Mutational analysis of an antibody Fv designed against a DinI-like protein

The target is the DinI-like protein Z3305/ECs2939 of prophage CP-933V, from Escherichia coli O157:H7.

Target sequence: MRVEICIAKEKITKMPNGAVDALKEELTRRISKRYDDVEVIVKATSNDGLSVTRTADKDSAKTFVQETLKDTWESADEWFVR

Starting Fv, numbered sequentially along each chain: VH: QVQLVQSGAEVKKPGSSVKVSCKASGYTFTNYLMHWVRQAPGQGLEWMGEINPENGNTDYNQRFKGRVTITADESTSTAYMELSSLRSEDTAVYYCARHYNPMRFYPGIWGQGTLVTVSS VL: DIVMTQTPLSLSVTPGQPASISCRSSQSLQKSPFFRHLHWYLQKPGQSPQLLIYEISKRASGVPDRFSGSGSGTDFTLKISRVEAEDVGVYYCMQDLQLPYTFGQGTKLEIK

Predicted complex (target, then binder):
């Protein structure tokens, strides 16, 4: 499974150093509870976006990834500790 | 027990400057942007600007650009807002406010406020 | 600047009755598949503002479930299912889609 997360550049510049890498790691951990061979990619782009590929059940996987992403954003103060 | 503790009330004359401090505790200071918001007596909330304490980058409401300077001192976990060329219309309570979390960039935790009175 | 317009500007409510506050933005706040850019704050008498509802519909920590938020595009609503005495204060909507961040004018809630 490949998960590609596009975050608008103006939001990326507001994130603390190491937050992008920590986000990739935390999402990989959470998604791997349900899917094998998970690759999470985070890109700085002009617009926010989400893509889920390299999976047999794209609709269920995309729904799960969207919910996981939302929960991960909302809990960043719990897992992003420096 | 995240806390933002601001400096005390000030009385200023027109044309002078004021510098309000906001000391943070209970969290990693550099993980969160700090906002400044003001409230004139009996009025609503007005966003003044924000700072990233890690790198010192600021964004200002252009209404205040040229008069407002926001800074942060990592070593003391303290943010500052300086407003210059004060007018009577700048009489307000000034708040610092931290991000809700590292990935959510809107005010979440607020300081107690600092009353700045500008009178001749 | 995005203008945030609240209605009504004042409410007087009997305890136990519902309350509803509208917030309209001068342009759509819907630009992200996952970020939501509309938030609600409560300022109780003599206190600092506090985050009440974030990202349209999410309750901040410690906020009772009688508070709910909804909406999309330019039209947003805060609802209180049963108003209690501790709910008095001024309610503000706020957008963080683009700089400068802007608040609504506020809605004062009082008990009858």
């Amino acid at each position: 499974m490949r998960v590609e997360i596009c975050i608008a550049k103006e939001k990326i510049t507001k994130m603390p150093n190491g937050a992008v890498d920590a986000l990739k790691e935390e999402l990989t951990r959470r998604i791997s509870k349900r899917y094998d061979d998970v690759e999470v990619i985070v890109k700085a782009t002009s617009n926010d976006g989400l893509s889920v590929t390299r999976t047999a059940d794209k609709d269920s996987a995309k729904t799960f990834v969207q919910e996981t992403l939302k929960d991960t954003w909302e809990s960043a103060d719990e897992w992003f500790v420096r | 027990q995240v806390q933002l503790v601001q400096s005390g009330a000030e009385v200023k004359k027109p044309g002078s400057s004021v510098k309000v401090s906001c000391k943070a505790s209970g969290y990693t200071f550099t993980n969160y942007l700090m906002h400044w918001v003001r409230q004139a007596p009996g009025q609503g909330l007005e966003w003044m600007g924000e700072i990233n304490p890690e790198n010192g980058n600021t964004d200002y409401n252009q209404r205040f650009k040229g008069r407002v300077t926001i800074t942060a001192d990592e070593s003391t976990s303290t943010a500052y807002m300086e407003l210059s060329s004060l007018r009577s219309e700048d009489t307000a309570v000034y708040y610092c406010a931290r991000h809700y979390n590292p990935m959510r960039f809107y005010p979440g935790i607020w300081g107690q406020g600092t009353l700045v009175t500008v009178s001749s | 600047d995005i203008v945030m317009t609240q209605t009504p500007l004042s409410l007087s409510v009997t305890p136990g009755q519902p309350a509803s506050i509208s917030c309209r933005s001068s342009q759509s706040l819907q630009k992200s598949p996952f970020f939501r850019h509309l938030h609600w704050y409560l300022q109780k008498p003599g206190q600092s503002p506090q985050l009440l509802i974030y990202e349209i519909s999410k309750r901040a920590s410690g906020v009772p479930d009688r508070f709910s938020g909804s909406g999309s595009g330019t039209d947003f609503t805060l609802k209180i299912s049963r108003v209690e005495a501790e709910d008095v204060g001024v309610y503000y909507c706020m957008q963080d889609l683009q700089l400068p961040y802007t608040f609504g004018q506020g809605t004062k809630l009082e008990i009858k």

All structures here are computed, and every effect on binding is a prediction drawn from them, not a measurement.

1. Heavy-chain L33W, in CDR-H1, leaves predicted affinity about the same. Leucine rests against target K14, and tryptophan keeps that contact while adding a hydrogen bond to the lysine's backbone. The larger ring fits but brings no net benefit, so the starting Fv remains the template, the best design so far and the parent of the next mutant.

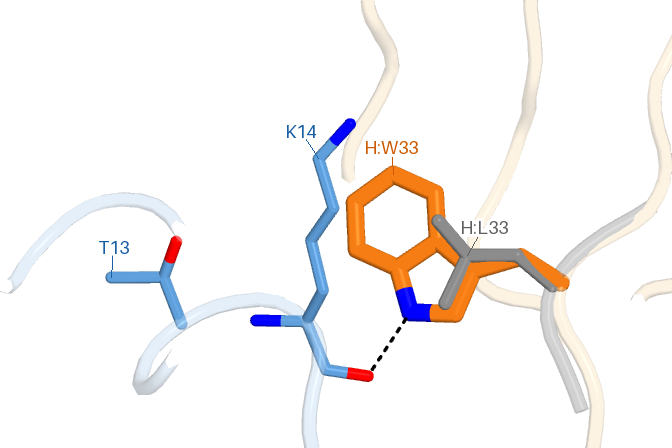
Heavy-chain L33W beside target T13 and K14, with the old side chain in gray, the new one in orange and target residues in blue. In every panel, a dashed line is a polar contact in that particular model; a bond that most other predictions lack is treated as absent in the text.

2. Heavy-chain E54Y and M103E with light-chain F35Y are predicted to weaken binding greatly. In the template, heavy-chain E54 forms a salt bridge with target R82, light-chain F35 lies against target K11, D48 and W73, and heavy-chain M103 occupies a pocket of target M15, A19, W73, A76 and W79. Burying a carboxylate in that nonpolar pocket is plausibly costly, but the mutant cannot be placed reliably on the target, and no single mutation can be blamed.

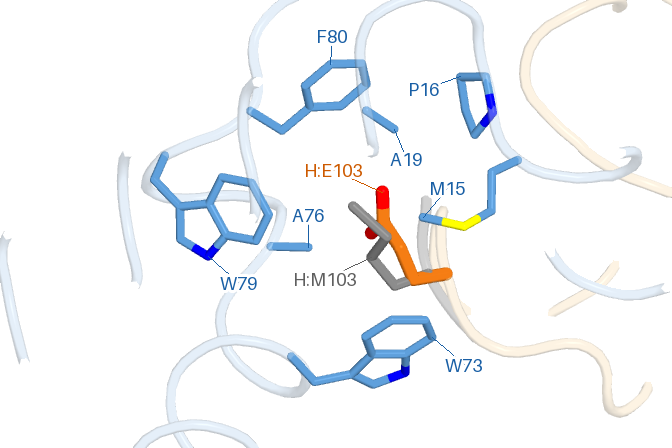
Heavy-chain M103E among target M15, A19, W73, A76 and W79.

3. With heavy-chain M103L, in CDR-H3, predicted affinity increases slightly. Leucine gives up target A19 but retains M15, W73, A76 and W79, and its backbone gains a hydrogen bond to W73. A less flexible hydrophobic side chain may settle into this pocket at lower cost. The mutant becomes the template.

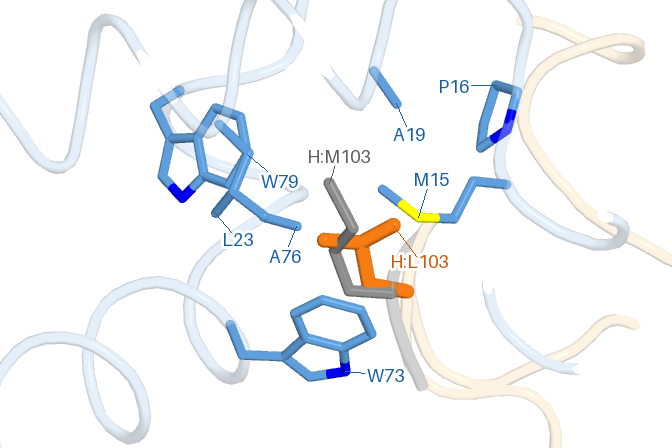
Heavy-chain M103L with target M15, A19, W73, A76 and W79.

4. The heavy-chain N101G and R104Y mutant is predicted to bind more weakly. In CDR-H3, glycine loses the asparagine's hydrogen bond to the backbone of target E74 and its contact with D77. Tyrosine, like arginine, lies against target W73 and E74, but exchanges the E74 salt bridge for a bond to that residue's backbone. This mutant alone cannot separate the two effects.

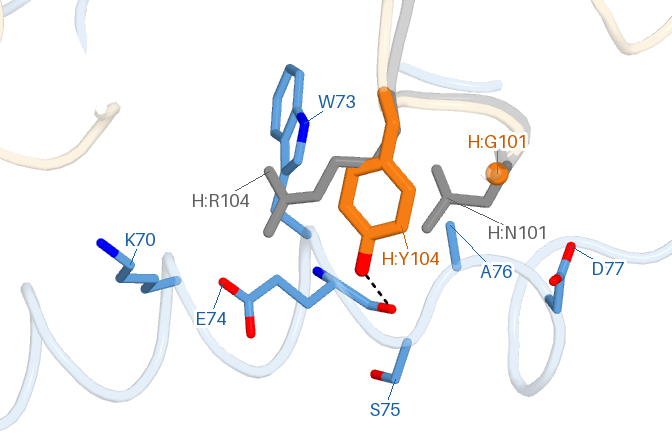
Heavy-chain R104Y and N101G near target W73, E74 and D77.

5. Heavy-chain E54M, in CDR-H2, decreases predicted affinity. Methionine still touches target N17 but loses the hydrogen bond to its backbone and the salt bridge to target R82. Heavy-chain T30 and N31 also lose their hydrogen bonds to R82, suggesting that the glutamate helps position this arginine.

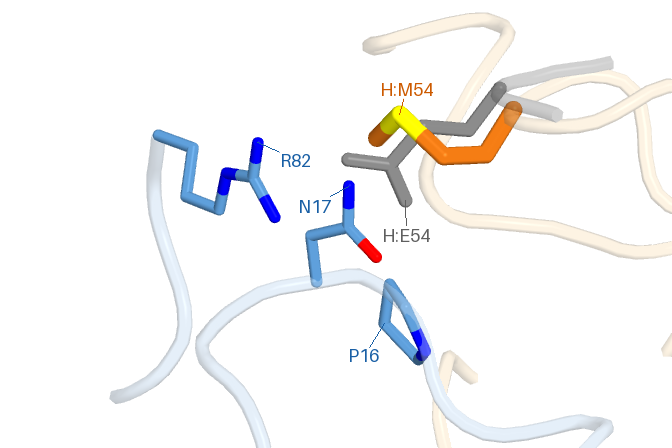
Heavy-chain E54M beside target P16, N17 and R82.

6. Heavy-chain E54H is predicted to bind about as tightly as the template, which is retained. Histidine stays against target N17 and, like methionine, loses the glutamate's polar bonds, although heavy-chain N31 now bonds to the backbone of target R82. Loss of the salt bridge therefore seems insufficient to explain the methionine result.

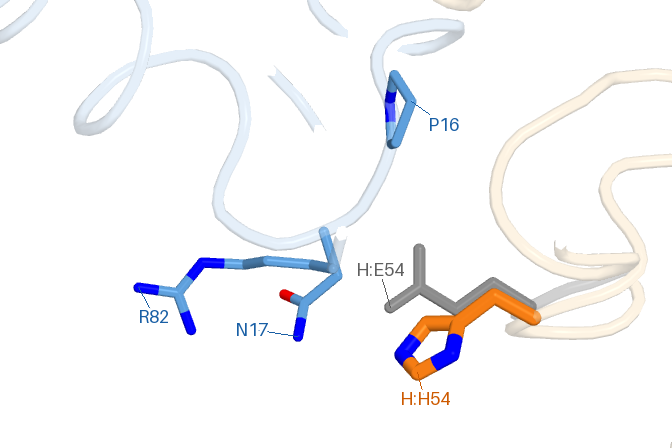
Heavy-chain E54H beside target P16, N17 and R82.

7. Combining heavy-chain F105D with light-chain F35W and Y101E sharply decreases predicted affinity. Aspartate gains a salt bridge to target K14 but surrenders the phenylalanine's packing against K11 and M15. Tryptophan contacts target I7 in place of K11, and the CDR-L3 glutamate loses the tyrosine's hydrogen bond to target K14. Added negative charge may be a poor substitute for rings around these lysines, though the individual effects are unresolved.

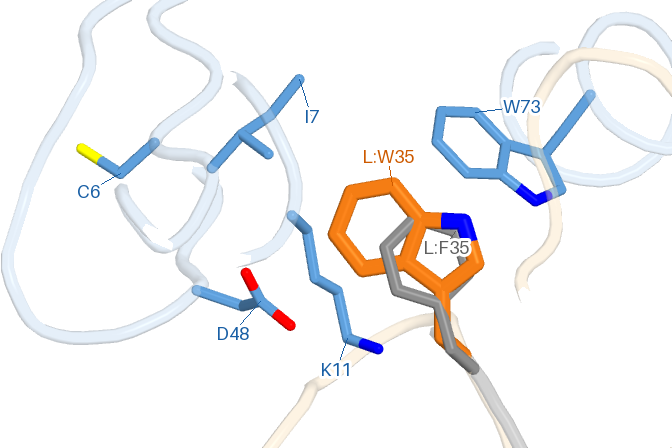
Light-chain F35W among target I7, K11, D48 and W73.

8. Heavy-chain E54T with light-chain F35V makes little difference to predicted binding and is not carried forward. Threonine touches target P16 and N17 without bridging to R82, while valine keeps target K11 and W73 but loses D48. New hydrogen bonds from heavy-chain N52 to the backbone of target T13 and K14 may offset these losses.

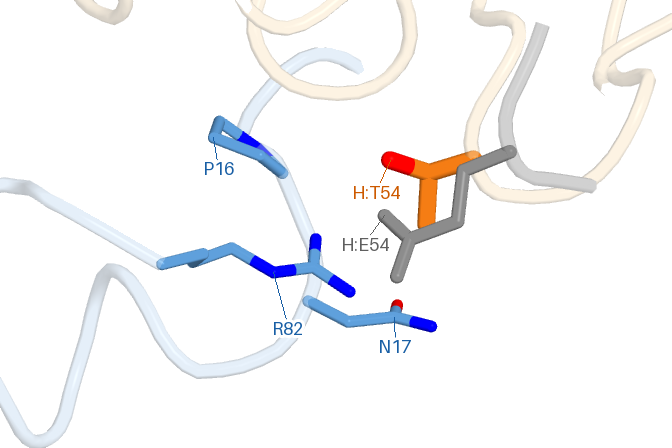
Heavy-chain E54T near target P16, N17 and R82.

9. After heavy-chain L33I, predicted affinity is essentially unchanged, and the template stands. Isoleucine meets target K14 just as leucine does, consistent with a position that tolerates differently shaped nonpolar side chains.

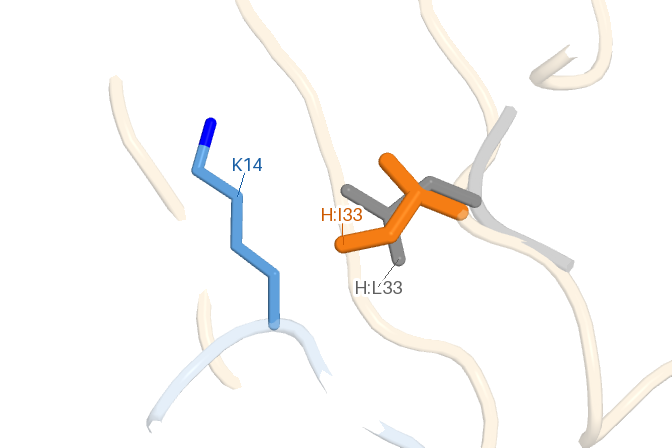
Heavy-chain L33I next to target K14.

10. Heavy-chain N31E and the reversion L103M together are predicted to weaken binding greatly. The CDR-H1 glutamate forms a salt bridge with target R82 and trades contact with F80 for P16, while heavy-chain T30 loses its bonds to R82. Methionine regains target A19 but drops the backbone bond to W73. Since methionine and leucine differ only slightly in mutant 3, the large loss probably reflects N31E or the combination.

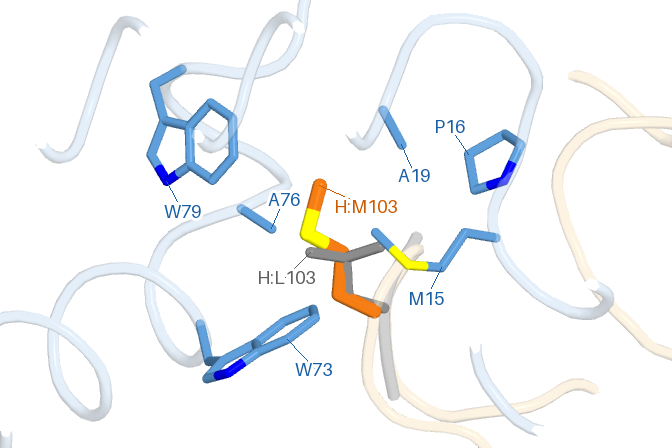
Heavy-chain L103M among target M15, A19, W73, A76 and W79.

11. Heavy-chain R104Y alone is predicted to bind slightly more tightly and becomes the template. Tyrosine preserves the packing against target W73 and E74, and its ring may suit that surface well enough to outweigh the lost E74 salt bridge. This points to N101G, or its pairing with tyrosine, as the liability in mutant 4.

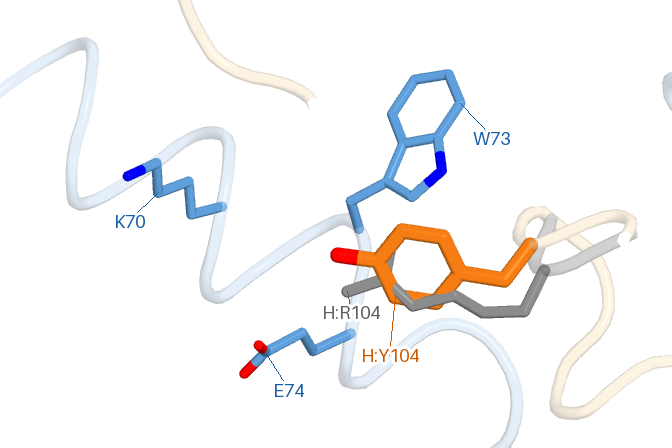
Heavy-chain R104Y with target K70, W73 and E74.

12. With heavy-chain Y32K and N55L, predicted affinity decreases. Lysine turns a glancing CDR-H1 contact with target D77 into a salt bridge, and leucine in CDR-H2 grazes target T13 and N17, where asparagine has no lasting contact. Heavy-chain P102 meanwhile loses its packing against D77. The new ion pair may not repay that loss or the cost of shedding water.

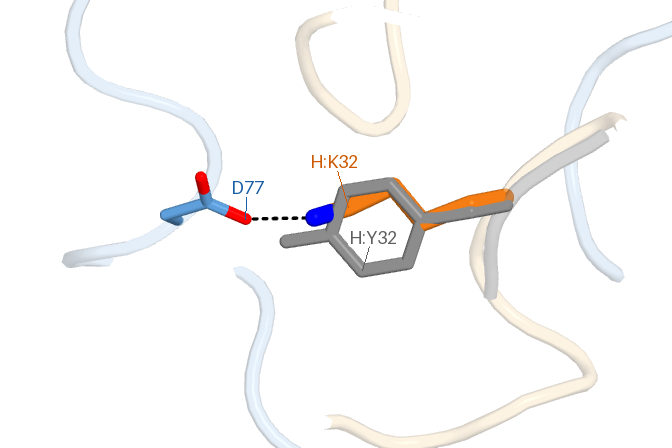
Heavy-chain Y32K next to target D77.

13. Light-chain F35Y, H37Y and K58R are predicted to strengthen binding, and all three enter the template. In CDR-L1, Y37 packs against and hydrogen-bonds to target K11, which histidine scarcely reaches, while Y35 keeps target K11 and W73 but loses D48. In CDR-L2, arginine preserves the salt bridge with target E74. Closer engagement of K11 is a plausible explanation, although no mutation is tested alone.

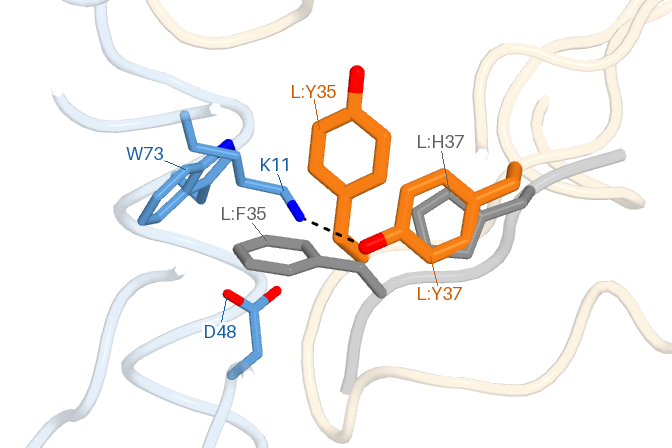
Light-chain F35Y and H37Y with target K11, D48 and W73.

14. The heavy-chain N101H mutant is predicted to bind more weakly. Histidine touches and hydrogen-bonds to target D77 but loses the asparagine's bonds to the backbone of target W73 and E74. Together with mutant 4, this suggests that the small amide is valuable for engaging the backbone of this helix.

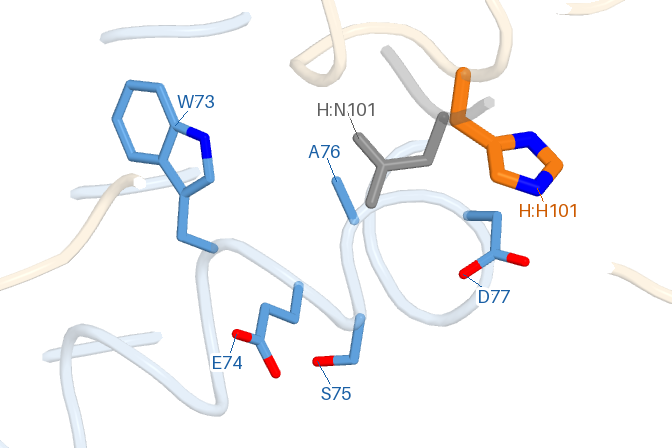
Heavy-chain N101H near target W73, E74 and D77.

15. Pairing heavy-chain P102Y with light-chain Y37D decreases predicted affinity. The new tyrosine keeps proline's contacts with target A76, D77 and F80, adds P16, and bonds to D77 through its backbone. Aspartate loses contact with target K11 despite its complementary charge, presumably because it is too short. Either that loss or removal of proline's constraint on CDR-H3 could be responsible.

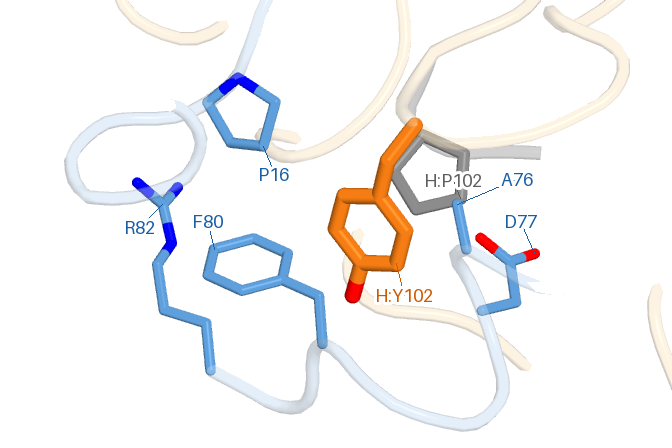
Heavy-chain P102Y among target P16, A76, D77 and F80.

16. Light-chain K31E, in CDR-L1, has no appreciable effect on predicted binding and is not retained. Lysine only brushes target N47 and glutamate makes no persistent contact, so charge seems to matter little at this peripheral position.

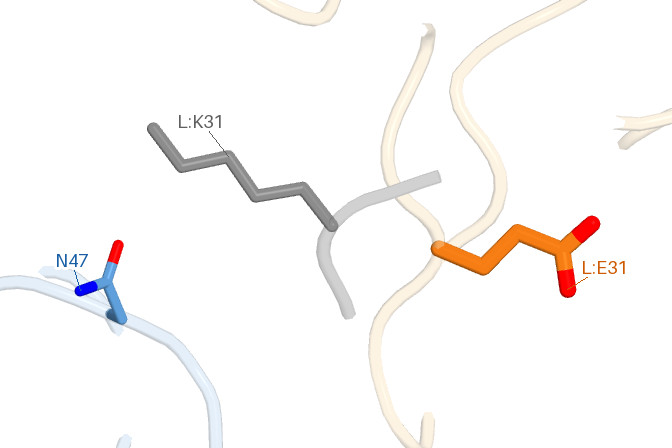
Light-chain K31E near target N47.

17. Heavy-chain L33Y with light-chain K31E leaves predicted affinity level with that of the template, which is kept. Tyrosine takes over leucine's contact with target K14, and glutamate again makes no stable contact. As with tryptophan, a larger side chain at heavy-chain position 33 offers no evident advantage.

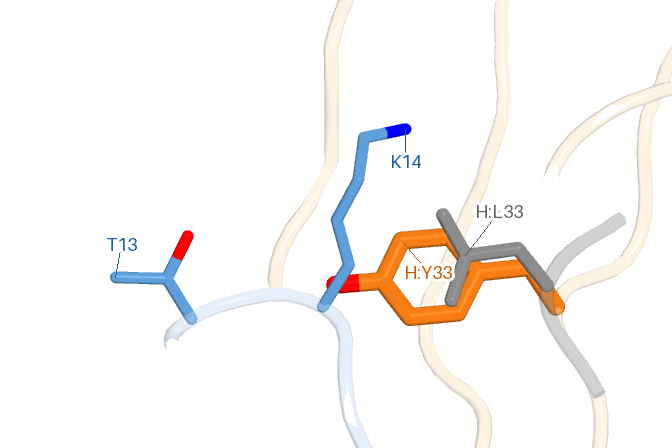
Heavy-chain L33Y beside target T13 and K14.

18. Heavy-chain T28W, in CDR-H1, is predicted to weaken binding. Tryptophan lies against target R82, which threonine hardly reaches, but heavy-chain E54 loses a hydrogen bond to target N17 and light-chain Y35 loses contact with target W73. Bulk at this edge may shift the Fv enough to disturb distant contacts.

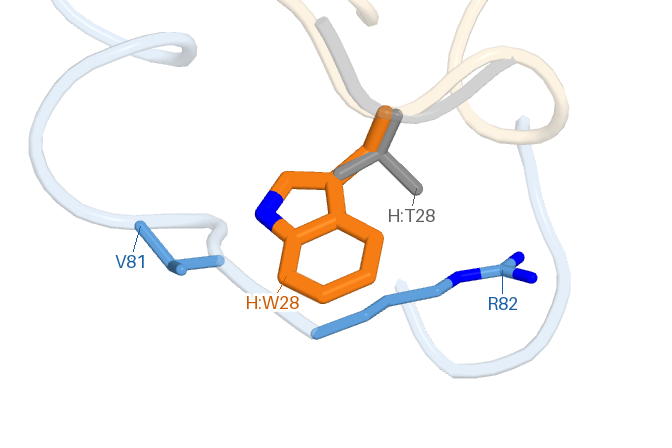
Heavy-chain T28W beside target V81 and R82.

19. With heavy-chain H99D and Y106F, predicted affinity increases, and the mutant becomes the template. Neither CDR-H3 position contacts the target consistently, before or after mutation. Heavy-chain P102 gains target P16 and light-chain F34 gains target I5, while other contacts lapse. An effect on loop shape is possible, but the contacts do not explain the gain.

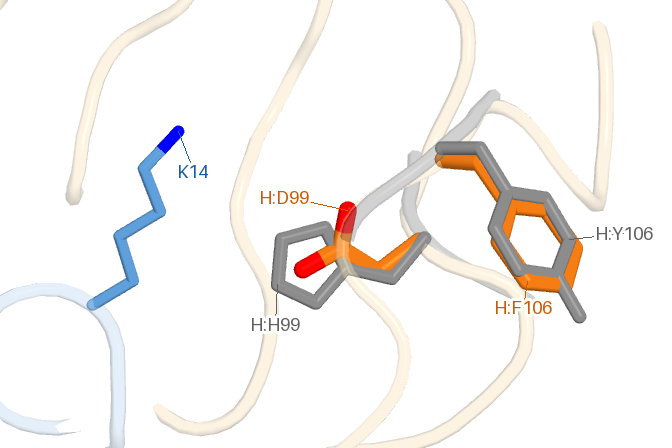
Heavy-chain H99D and Y106F with target K14.

Mutant 19 is the best design overall and is predicted to bind far more tightly than the starting Fv, with a confidently modelled interface. It carries heavy-chain H99D, M103L, R104Y and Y106F, and light-chain F35Y, H37Y and K58R.

Final sequence: VH: QVQLVQSGAEVKKPGSSVKVSCKASGYTFTNYLMHWVRQAPGQGLEWMGEINPENGNTDYNQRFKGRVTITADESTSTAYMELSSLRSEDTAVYYCARDYNPLYFFPGIWGQGTLVTVSS VL: DIVMTQTPLSLSVTPGQPASISCRSSQSLQKSPFYRYLHWYLQKPGQSPQLLIYEISRRASGVPDRFSGSGSGTDFTLKISRVEAEDVGVYYCMQDLQLPYTFGQGTKLEIK

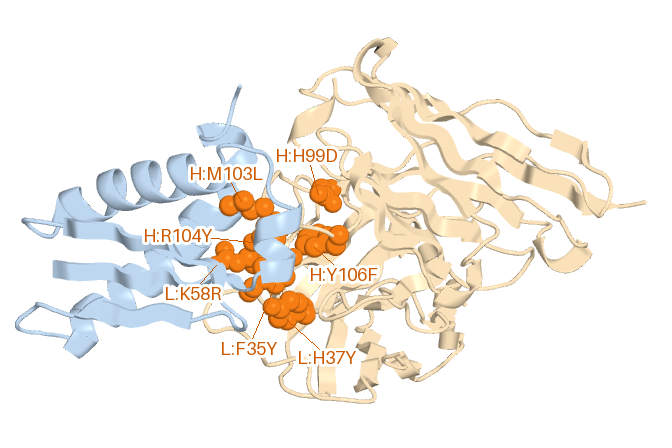
The final complex, with the target in pale blue, the Fv in pale orange and side chains that differ from the start as orange spheres.

Against this target, the predictions favor a largely nonpolar CDR-H3 surface. Heavy-chain L103 fills the pocket of target M15, W73, A76 and W79, flanked by proline at heavy-chain 102 and aromatic rings at 104 and 105, with asparagine at 101 bonding to the helix backbone. Light-chain F34, Y35 and Y37 extend the aromatic surface over target I5, L69, W73 and K11. Heavy-chain D99 and F106 are favored as a pair despite lacking steady target contacts.

The favored design surrounds this core with polar partners: heavy-chain E50 and light-chain Y101 for target K14, heavy-chain T30, N31 and E54 for target R82, light-chain S32 for target D48, and a basic residue at light-chain 58 for target E74. Heavy-chain 33 and light-chain 31 tolerate the substitutions tried, whereas heavy-chain 54 accepts only some.

The predictions disfavor replacing heavy-chain N101 or adding bulk at heavy-chain 28. On the less direct evidence of combined mutations, they also disfavor acidic residues in the nonpolar pocket, at heavy-chain 31, or in place of the rings around target K11 and K14. New salt bridges gained at the expense of existing packing repeatedly accompany weaker predicted binding.